# Reading an antibody interface: a DUF2960 protein, candidate by candidate

The target is a DUF2960 domain-containing protein from Photobacterium damselae.

Target sequence: MAQFQFFYKPDTLRKEITYLDPANEDFAQLKEQLLDRGYVASPYQIHAETESDALIKFRLVHKEYK

Starting antibody Fv, with the heavy and light chains each numbered sequentially: VH: EVQLVESGGGLVQPGGSLRLSCAASGFTVSNYYMHWVRQAPGKGLEWVAYINPDYSDTSYADSVKGRFTISADTSKNTAYLQMNSLRAEDTAVYYCARPQIPNSYLGALAYWGQGTLVTVSS VL: DIQMTQSPSSLSASVGDRVTITCRASQSISRDLAWYQQKPGKAPKLLIYSASYRYSGVPSRFSGSGSGTDFTLTISSLQPEDFATYYCQQYYSSSRTFGQGTKVEIK

Computed backbone of the complex, before any changes:
């Protein structure tokens, strides 16, 4: 079971969603790069066995949030 | 452990066609922008193409537009480069590469295969 | 397409030297610039991303700086394993142009 920090761009013509593993040695720098480009960190911590499962879980939560 | 393995290179005559494969492991291809970058003998790096997640958007270098098609097959976790109407100047080592960040074209190309050689000669 | 111009095209240096390589973009690319190292017969390796962030595992003697159009890669004290060709690449636009490369050779 791994943790995933999700990021999204609010109110764009195309909703862009990505994620990072907080254990990645480059996490802080990659997060800063995303924030500089208008991404917002999701408040939801996602736990899943795979990246694909994490993305499915996030899309369900994010869809409801809208 | 992310790995990328290119295959399908070889000798082909001008005007011919070739399909390159990039077999990926350690990640799901559909979650990343996959790239092809080539390098002619003794020359620098030239970006060739990318395909976004969901396979709905592609981008190509002007030098290959209309001749090359990038694609991917999620069931095989593999990206492809279909090369048609090959020319001598397409002779190069072809690398596939993956960026640092999933579902975004931000971030540099952190993972590279070892390349496959394409030689276009009479 | 955004053109990336590296300078110099080649240089000769000794172990222990400080080496500076520049990269200029034909238009502003913000900080969306990467530096790669390539040795003969090998795939490129990522050194620097976002102009100044060192990729994990890259020695601290490598540093990058710049934003907008002018960027610099610096090797503070050249080591024998640093003799290689270095490339910058912009990832600001959908076409991901590389600089022409800078070959660093033994003096």
């Amino acid at each position: 079971m791994a943790q995933f920090q999700f990021f999204y761009k609010p109110d764009t013509l195309r909703k862009e969603i990505t994620y990072l593993d907080p254990a990645n040695e480059d996490f802080a720098q990659l997060k800063e790069q995303l924030l500089d480009r208008g991404y917002v960190a999701s408040p939801y911590q996602i736990h899943a066995e795979t990246e694909s499962d994490a993305l499915i879980k996030f899309r369900l939560v994010h869809k409801e949030y809208k | 452990e992310v790995q990328l393995v290119e295959s399908g290179g070889g000798l082909v005559q001008p005007g011919g066609s070739l399909r390159l494969s990039c077999a990926a492991s350690g990640f799901t291809v559909s979650n990343y922008y996959m790239h092809w970058v080539r390098q002619a003998p003794g020359k620098g790096l030239e970006w060739v193409a990318y395909i976004n997640p969901d396979y709905s958007d592609t981008s190509y270098a002007d030098s290959v537009k209309g001749r090359f098609t990038i694609s991917a097959d999620t069931s095989k976790n593999t990206a492809y480069l279909q090369m048609n109407s090959l020319r001598a100047e397409d002779t190069a080592v072809y690398y596939c590469a993956r960026p640092q960040i999933p579902n975004s074209y931000l971030g540099a190309l952190a993972y590279w295969g070892q390349g496959t050689l394409v030689t276009v000669s009479s | 397409d955004i053109q990336m111009t590296q300078s110099p095209s080649s240089l000769s240096a000794s172990v222990g030297d400080r080496v500076t390589i520049t990269c200029r973009a034909s238009q502003s690319i913000s900080r969306d610039l990467a530096w790669y190292q390539q040795k003969p017969g090998k795939a490129p390796k990522l050194l620097i991303y976002s102009a100044s962030y060192r990729y994990s595992g890259v020695p601290s003697r490598f540093s990058g700086s710049g934003s907008g159009t002018d960027f610099t890669l610096t090797i503070s004290s050249l080591q024998p394993e640093d003799f290689a060709t270095y490339y910058c690449q912009q990832y600001y636009s959908s076409s991901r142009t590389f600089g022409q490369g800078t070959k660093v050779e033994i003096k």

Every structure and every effect on binding here is a computational prediction, not a measurement.

## Candidate 1: heavy Q100D

Heavy Gln100, in CDR-H3, rests against target Leu30. Is Q100D predicted to be affinity-enhancing, affinity-reducing or neutral?

Prediction: Strongly affinity-reducing.

The variant has no reliable modelled pose. Aspartate is shorter than glutamine and charged, probably a poor match for a greasy leucine with the target's acidic Asp26 nearby. The starting design stays.

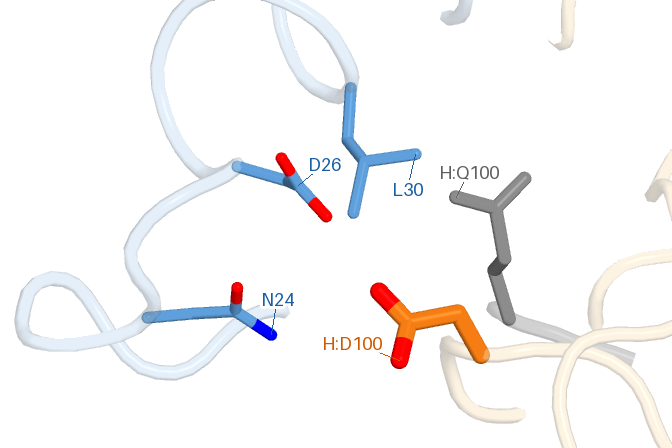
Heavy Q100D laid onto the earlier design's pose near target Asn24, Asp26 and Leu30, with the old side chain gray, the new one orange and target residues blue. These views use one predicted model apiece and draw its polar contacts as dashes; only those that persist from model to model count as bonds in the text.

## Candidate 2: heavy Y32L and light Y55M

Heavy Tyr32, in CDR-H1, hydrogen-bonds to target Glu51, while light Tyr55, in CDR-L2, grazes target Asp26. Does this variant hold the target more tightly?

Prediction: Seemingly not; its grip loosens sharply.

No dependable arrangement of the complex emerges. Leucine cannot hydrogen-bond to Glu51, a plausible cost, though either replacement could be responsible. Neither is kept.

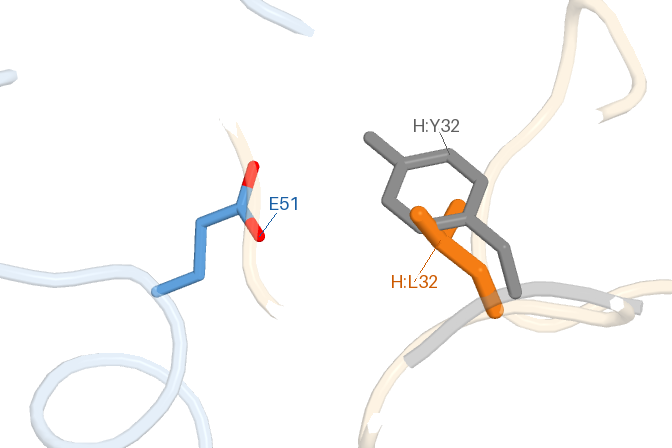
Heavy Y32L beside target Glu51.

## Candidate 3: heavy G107R

Heavy Gly107, in CDR-H3, just brushes target Gln33. Could you tell me whether G107R improves affinity?

Prediction: No, affinity drops steeply.

The variant cannot be placed on the target with confidence. Glycine has no side chain, so a long arginine may simply find no room this close to the target's helix. Glycine stays.

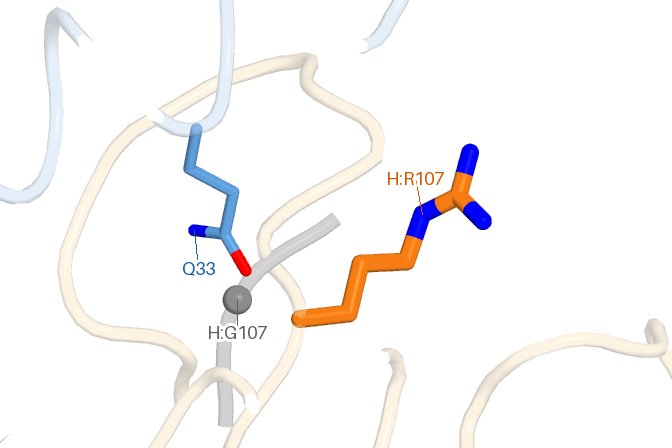
Heavy G107R laid onto the earlier design's pose near target Gln33.

## Candidate 4: heavy L106N and light R31H

Heavy Leu106, in CDR-H3, leans on target Arg37. Light Arg31, in CDR-L1, forms a salt bridge with target Asp36. Should we expect this pair to leave binding intact or change it?

Prediction: Change it, for the worse.

The binding geometry becomes uncertain. Asparagine offers less nonpolar surface than leucine, and histidine is shorter than arginine and mostly uncharged, so both contacts may suffer. The pair is dropped.

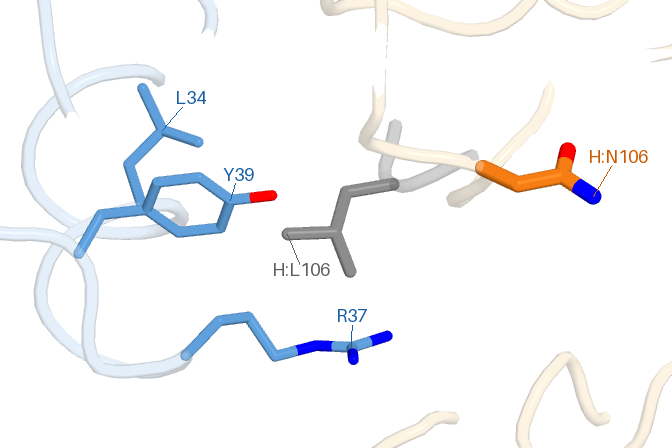
Heavy L106N near target Leu34, Arg37 and Tyr39.

## Candidate 5: heavy S56G

Heavy Ser56, in CDR-H2, has no consistent contact with the target. Would S56G hurt how the binder sticks?

Prediction: No, likely no real effect.

Glycine makes no lasting contact either, which probably explains the tie. Elsewhere, heavy Asn31 gains a hydrogen bond to target Ser52 and heavy Asp54 a salt bridge to target Arg59, without a net benefit. The starting design remains the best design so far.

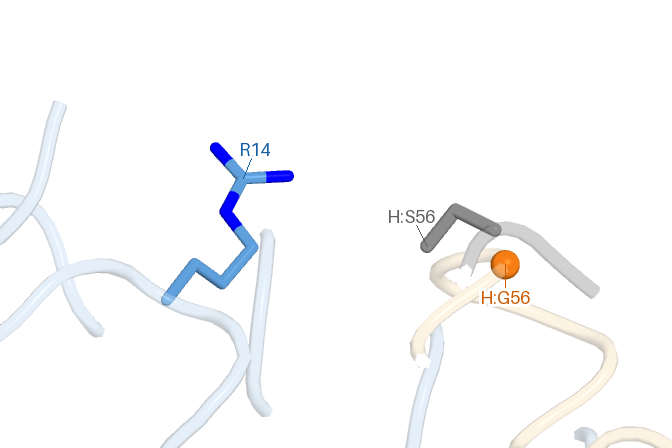
Heavy S56G near target Arg14.

## Candidate 6: heavy L106F and light Y49F

Heavy Leu106 lies against target Arg37, and light Tyr49, a framework residue, against target Asp26, Gln29 and Leu30. Does the variant gain or lose affinity?

Prediction: It gains affinity.

Heavy Phe106 reaches target Gln33, Leu34 and Tyr39 as well as Arg37. Light Phe49 keeps the same neighbors without its hydroxyl. The broader ring at heavy 106 is the likelier explanation, since it covers more of the helix, but the two replacements are not tested apart. Both enter the best design so far.

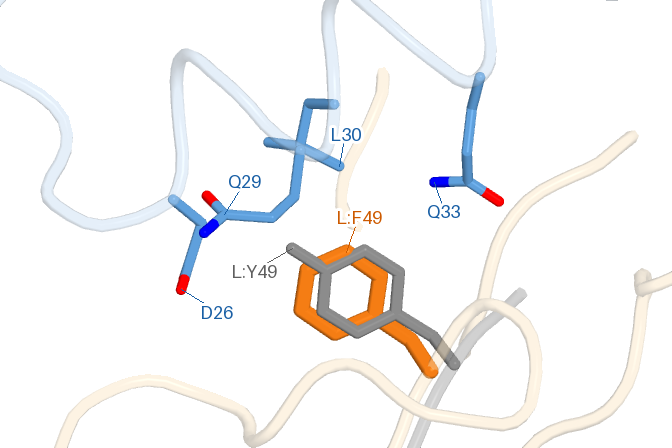
Light Y49F among target Asp26, Gln29, Leu30 and Gln33.

## Candidate 7: heavy N103F and heavy F106S

In CDR-H3, heavy Asn103 hydrogen-bonds to the backbone of target Ile17, while heavy Phe106 covers target Gln33, Leu34, Arg37 and Tyr39. Is this combination affinity-enhancing, affinity-reducing or neutral?

Prediction: Affinity-reducing, by a wide margin.

Phe103 settles against target Thr18, Tyr19 and Leu55, and heavy Asn31 gains a hydrogen bond to Tyr19. Ser106, however, only skims Gln33. Losing that ring may outweigh the new contacts, though Phe103 could carry its own cost. Neither goes forward.

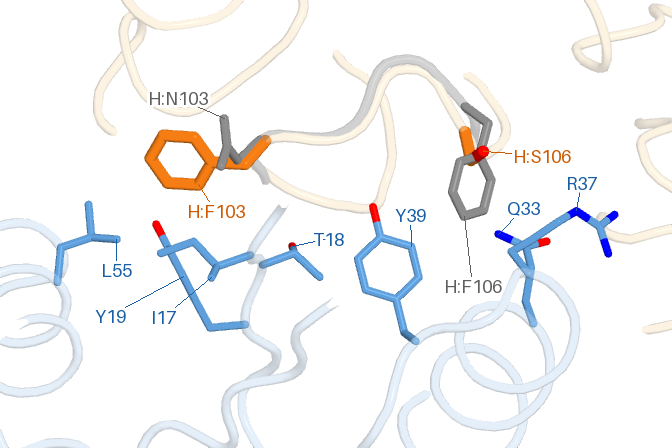
Heavy N103F and F106S with target Ile17, Thr18, Tyr19, Gln33, Arg37, Tyr39 and Leu55.

## Candidate 8: heavy N103P and light S56T

Heavy Asn103 bonds to the target's Ile17 backbone. Light Ser56, in CDR-L2, touches target Glu25 and hydrogen-bonds to Asp26 through both backbone and side chain. Does this variant grip more tightly?

Prediction: Seemingly not; its hold is far looser.

No trustworthy pose is found. A second proline directly after heavy Pro102 could distort the loop, and threonine's extra methyl could crowd the light-chain contact. Both are set aside.

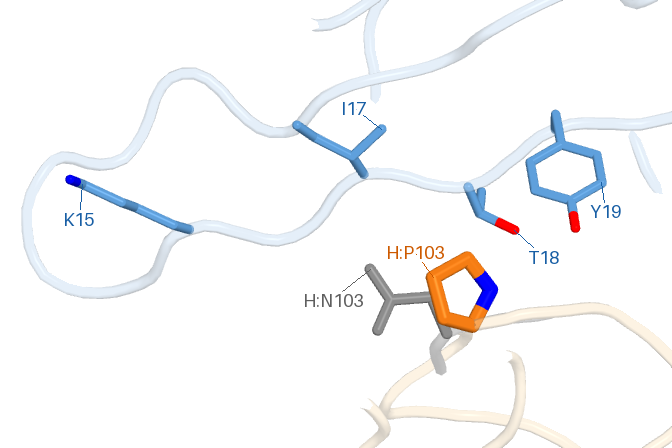
Heavy N103P near target Lys15, Ile17, Thr18 and Tyr19.

## Candidate 9: heavy N31Y and light R31Y

Heavy Asn31, in CDR-H1, hydrogen-bonds to target Ser52, and light Arg31 pairs with target Asp36. Do two tyrosines improve affinity?

Prediction: No, affinity drops.

Heavy Tyr31 keeps the Ser52 bond and nestles against target Glu51, Ser52 and Leu55, while heavy Thr28 gains hydrogen bonds to Glu51. But light Tyr31 finds no stable partner, and heavy Asn103 loses its bond to target Ile17. The lost polar contacts may matter more than the added ones. Neither tyrosine is kept.

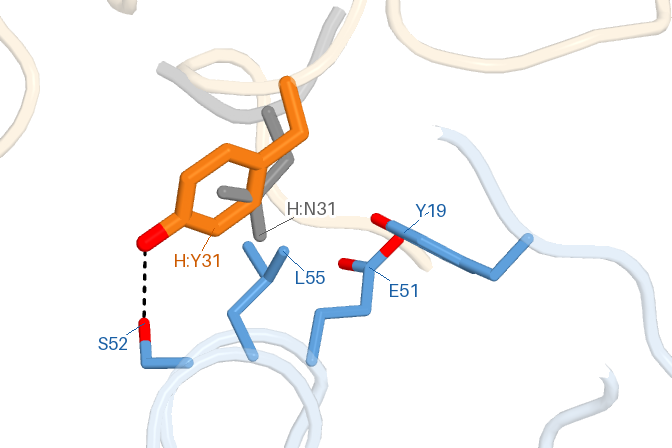
Heavy N31Y near target Tyr19, Glu51, Ser52 and Leu55.

## Candidate 10: heavy Q100D

This replacement returns, now in the design with heavy Phe106 and light Phe49. Heavy Gln100 still sits against target Leu30. Should we expect binding to stay intact or change?

Prediction: Change, greatly for the worse.

Again the pose is unresolved. The same result in two backgrounds suggests that this spot tolerates a short, acidic side chain poorly. Glutamine stays.

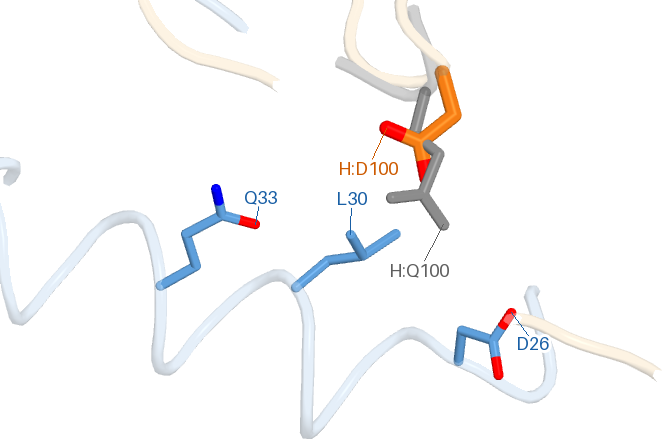
Heavy Q100D near target Asp26, Leu30 and Gln33.

## Candidate 11: light R31T and light S50R

Light Arg31 makes the salt bridge to target Asp36, while light Ser50, in CDR-L2, lightly touches target Gln33. Would these replacements hurt binding?

Prediction: Yes, they are expected to hurt.

Thr31 makes no regular contact. Arg50 takes over the Asp36 bridge, hydrogen-bonds to target Gln29 and lies along Gln33, and heavy Asn103 gains a bond to the target's Lys15 backbone. These contacts look favorable and do not explain the decline. The pair is dropped.

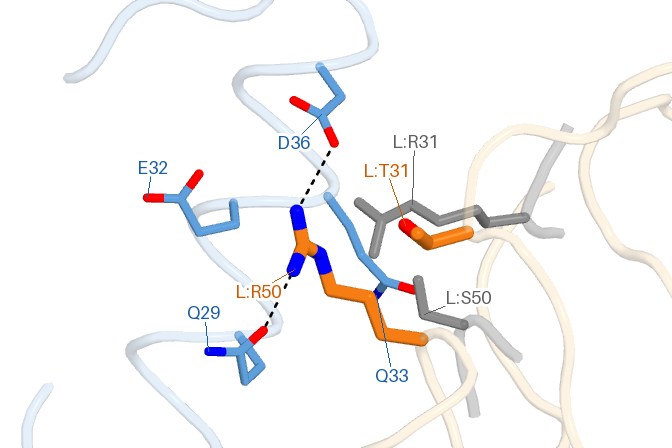
Light S50R and R31T with target Gln29, Glu32, Gln33 and Asp36.

## Candidate 12: heavy N103L

Heavy Asn103 hydrogen-bonds to the backbone of target Ile17, on a strand. Does N103L gain or lose affinity against the best design so far?

Prediction: It gains affinity.

Leucine gives up the hydrogen bond and fits against target Ile17, Thr18, Tyr19 and Leu55. This patch is largely nonpolar, so covering it probably pays more than one polar bond does. The replacement acts alone here, earns the credit and is carried forward.

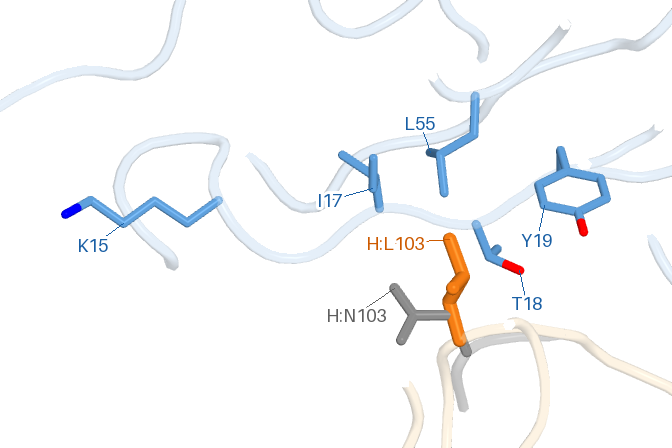
Heavy N103L near target Lys15, Ile17, Thr18, Tyr19 and Leu55.

## Candidate 13: heavy L103I

Heavy Leu103 contacts target Ile17, Thr18, Tyr19 and Leu55. Is its isomer, isoleucine, affinity-enhancing, affinity-reducing or neutral?

Prediction: Affinity-reducing.

Ile103 keeps the strand contacts but misses Leu55. Isoleucine branches closer to the backbone, so shape seems to matter as well as hydrophobicity. Leucine stays.

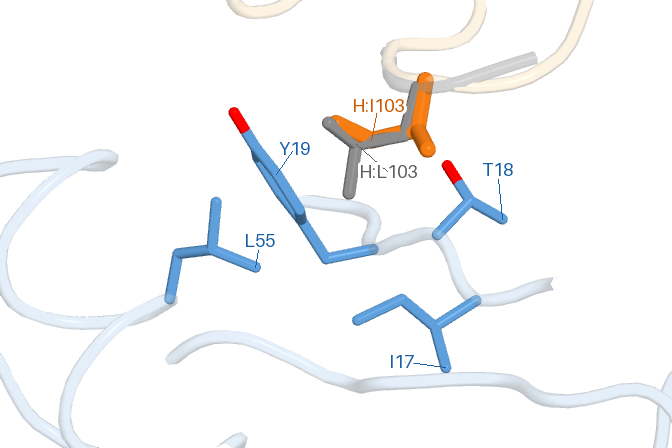
Heavy L103I with target Ile17, Thr18, Tyr19 and Leu55.

## Candidate 14: heavy T28S and light Y55R

Heavy Thr28, in CDR-H1, grazes target Ser52, and light Tyr55 now rests on target Asp26. Does this variant hold on more tightly?

Prediction: Seemingly yes.

Ser28 still just brushes Ser52, and Arg55 makes only faint contact with Asp26. Light Ser56 trades its side-chain bond to Asp26 for one to target Glu25. Heavy Ile101 loses touch with target Leu30, and heavy Leu103 with Thr18.

The contacts do not account for the gain. A positive charge near the acidic Glu25 and Asp26 might help, but neither replacement is isolated. Both join the best design so far.

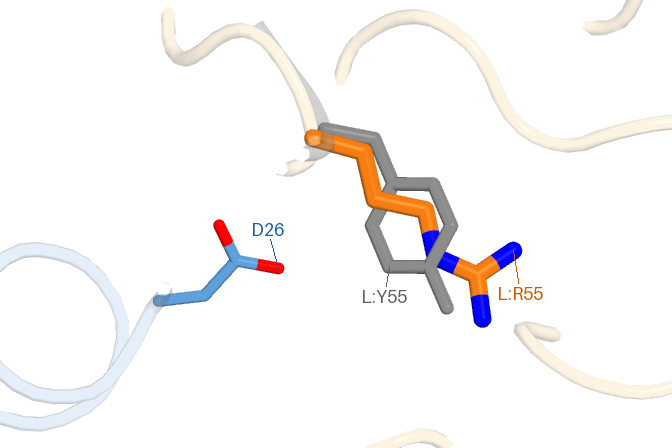
Light Y55R beside target Asp26.

## Candidate 15: heavy Y32H and heavy F106A

Heavy Tyr32 lies against target Glu51 and hydrogen-bonds to it, while heavy Phe106 covers target Gln33 and Arg37. Can you tell me whether this pair improves affinity?

Prediction: No, affinity falls.

His32 keeps the hydrogen bond but not the close packing, and Ala106 reaches only Arg37. Heavy Ile101 and Leu103 regain target Leu30 and Thr18, respectively, apparently too little to offset two smaller side chains. Neither replacement is kept.

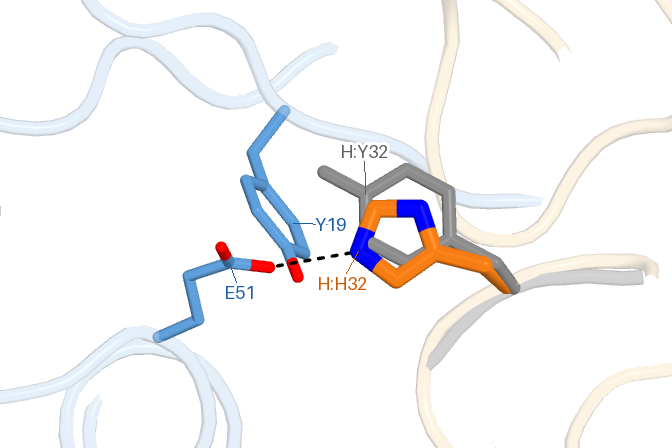
Heavy Y32H near target Tyr19 and Glu51.

## The best design overall

Candidate 14 comes out on top, carrying heavy T28S, N103L and L106F with light Y49F and Y55R. It is predicted to bind far better than the starting design, through a confidently modelled interface.

Final sequence: VH: EVQLVESGGGLVQPGGSLRLSCAASGFSVSNYYMHWVRQAPGKGLEWVAYINPDYSDTSYADSVKGRFTISADTSKNTAYLQMNSLRAEDTAVYYCARPQIPLSYFGALAYWGQGTLVTVSS VL: DIQMTQSPSSLSASVGDRVTITCRASQSISRDLAWYQQKPGKAPKLLIFSASYRRSGVPSRFSGSGSGTDFTLTISSLQPEDFATYYCQQYYSSSRTFGQGTKVEIK

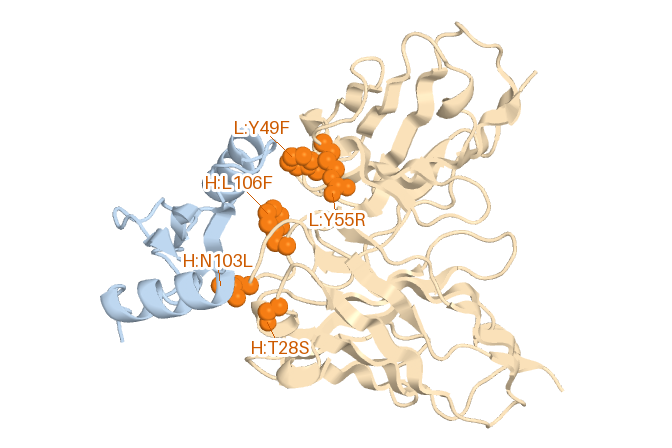
The whole final complex, with the target pale blue, the binder pale orange and side chains that differ from the start as orange spheres.

## What this target wants from a binder

The predictions favor a CDR-H3 with well-fitted nonpolar side chains. Heavy Ile101 meets target Thr18 and Leu34, Pro102 lies on Tyr19 and bonds through its backbone to Thr18, and Leu103 spans Ile17, Tyr19 and Leu55. The clearest evidence is at heavy 103, where leucine beats both asparagine and isoleucine. Heavy 106 appears to want a large hydrophobic residue over target Gln33 and Arg37: variants with asparagine, serine or alanine all fare worse, though each carries a second replacement.

Along the target's Gln29 to Arg37 helix, the best design uses the rings of light Phe49, Tyr53 and Tyr91, plus a salt bridge from light Asp32 to Arg37. Polar contacts complete the site, with light Ser56 bonding to target Glu25 and Asp26, heavy Asn31 to Ser52 and heavy Tyr32 to Glu51.

The predictions argue most firmly against aspartate at heavy 100 and arginine at heavy 107. On evidence from pairs alone, they also discourage proline at heavy 103, shrinking heavy Tyr32 and replacing light Arg31, although that arginine's salt bridge is not among the final contacts. Added contacts alone do not ensure a predicted gain, so weigh each against what the design gives up.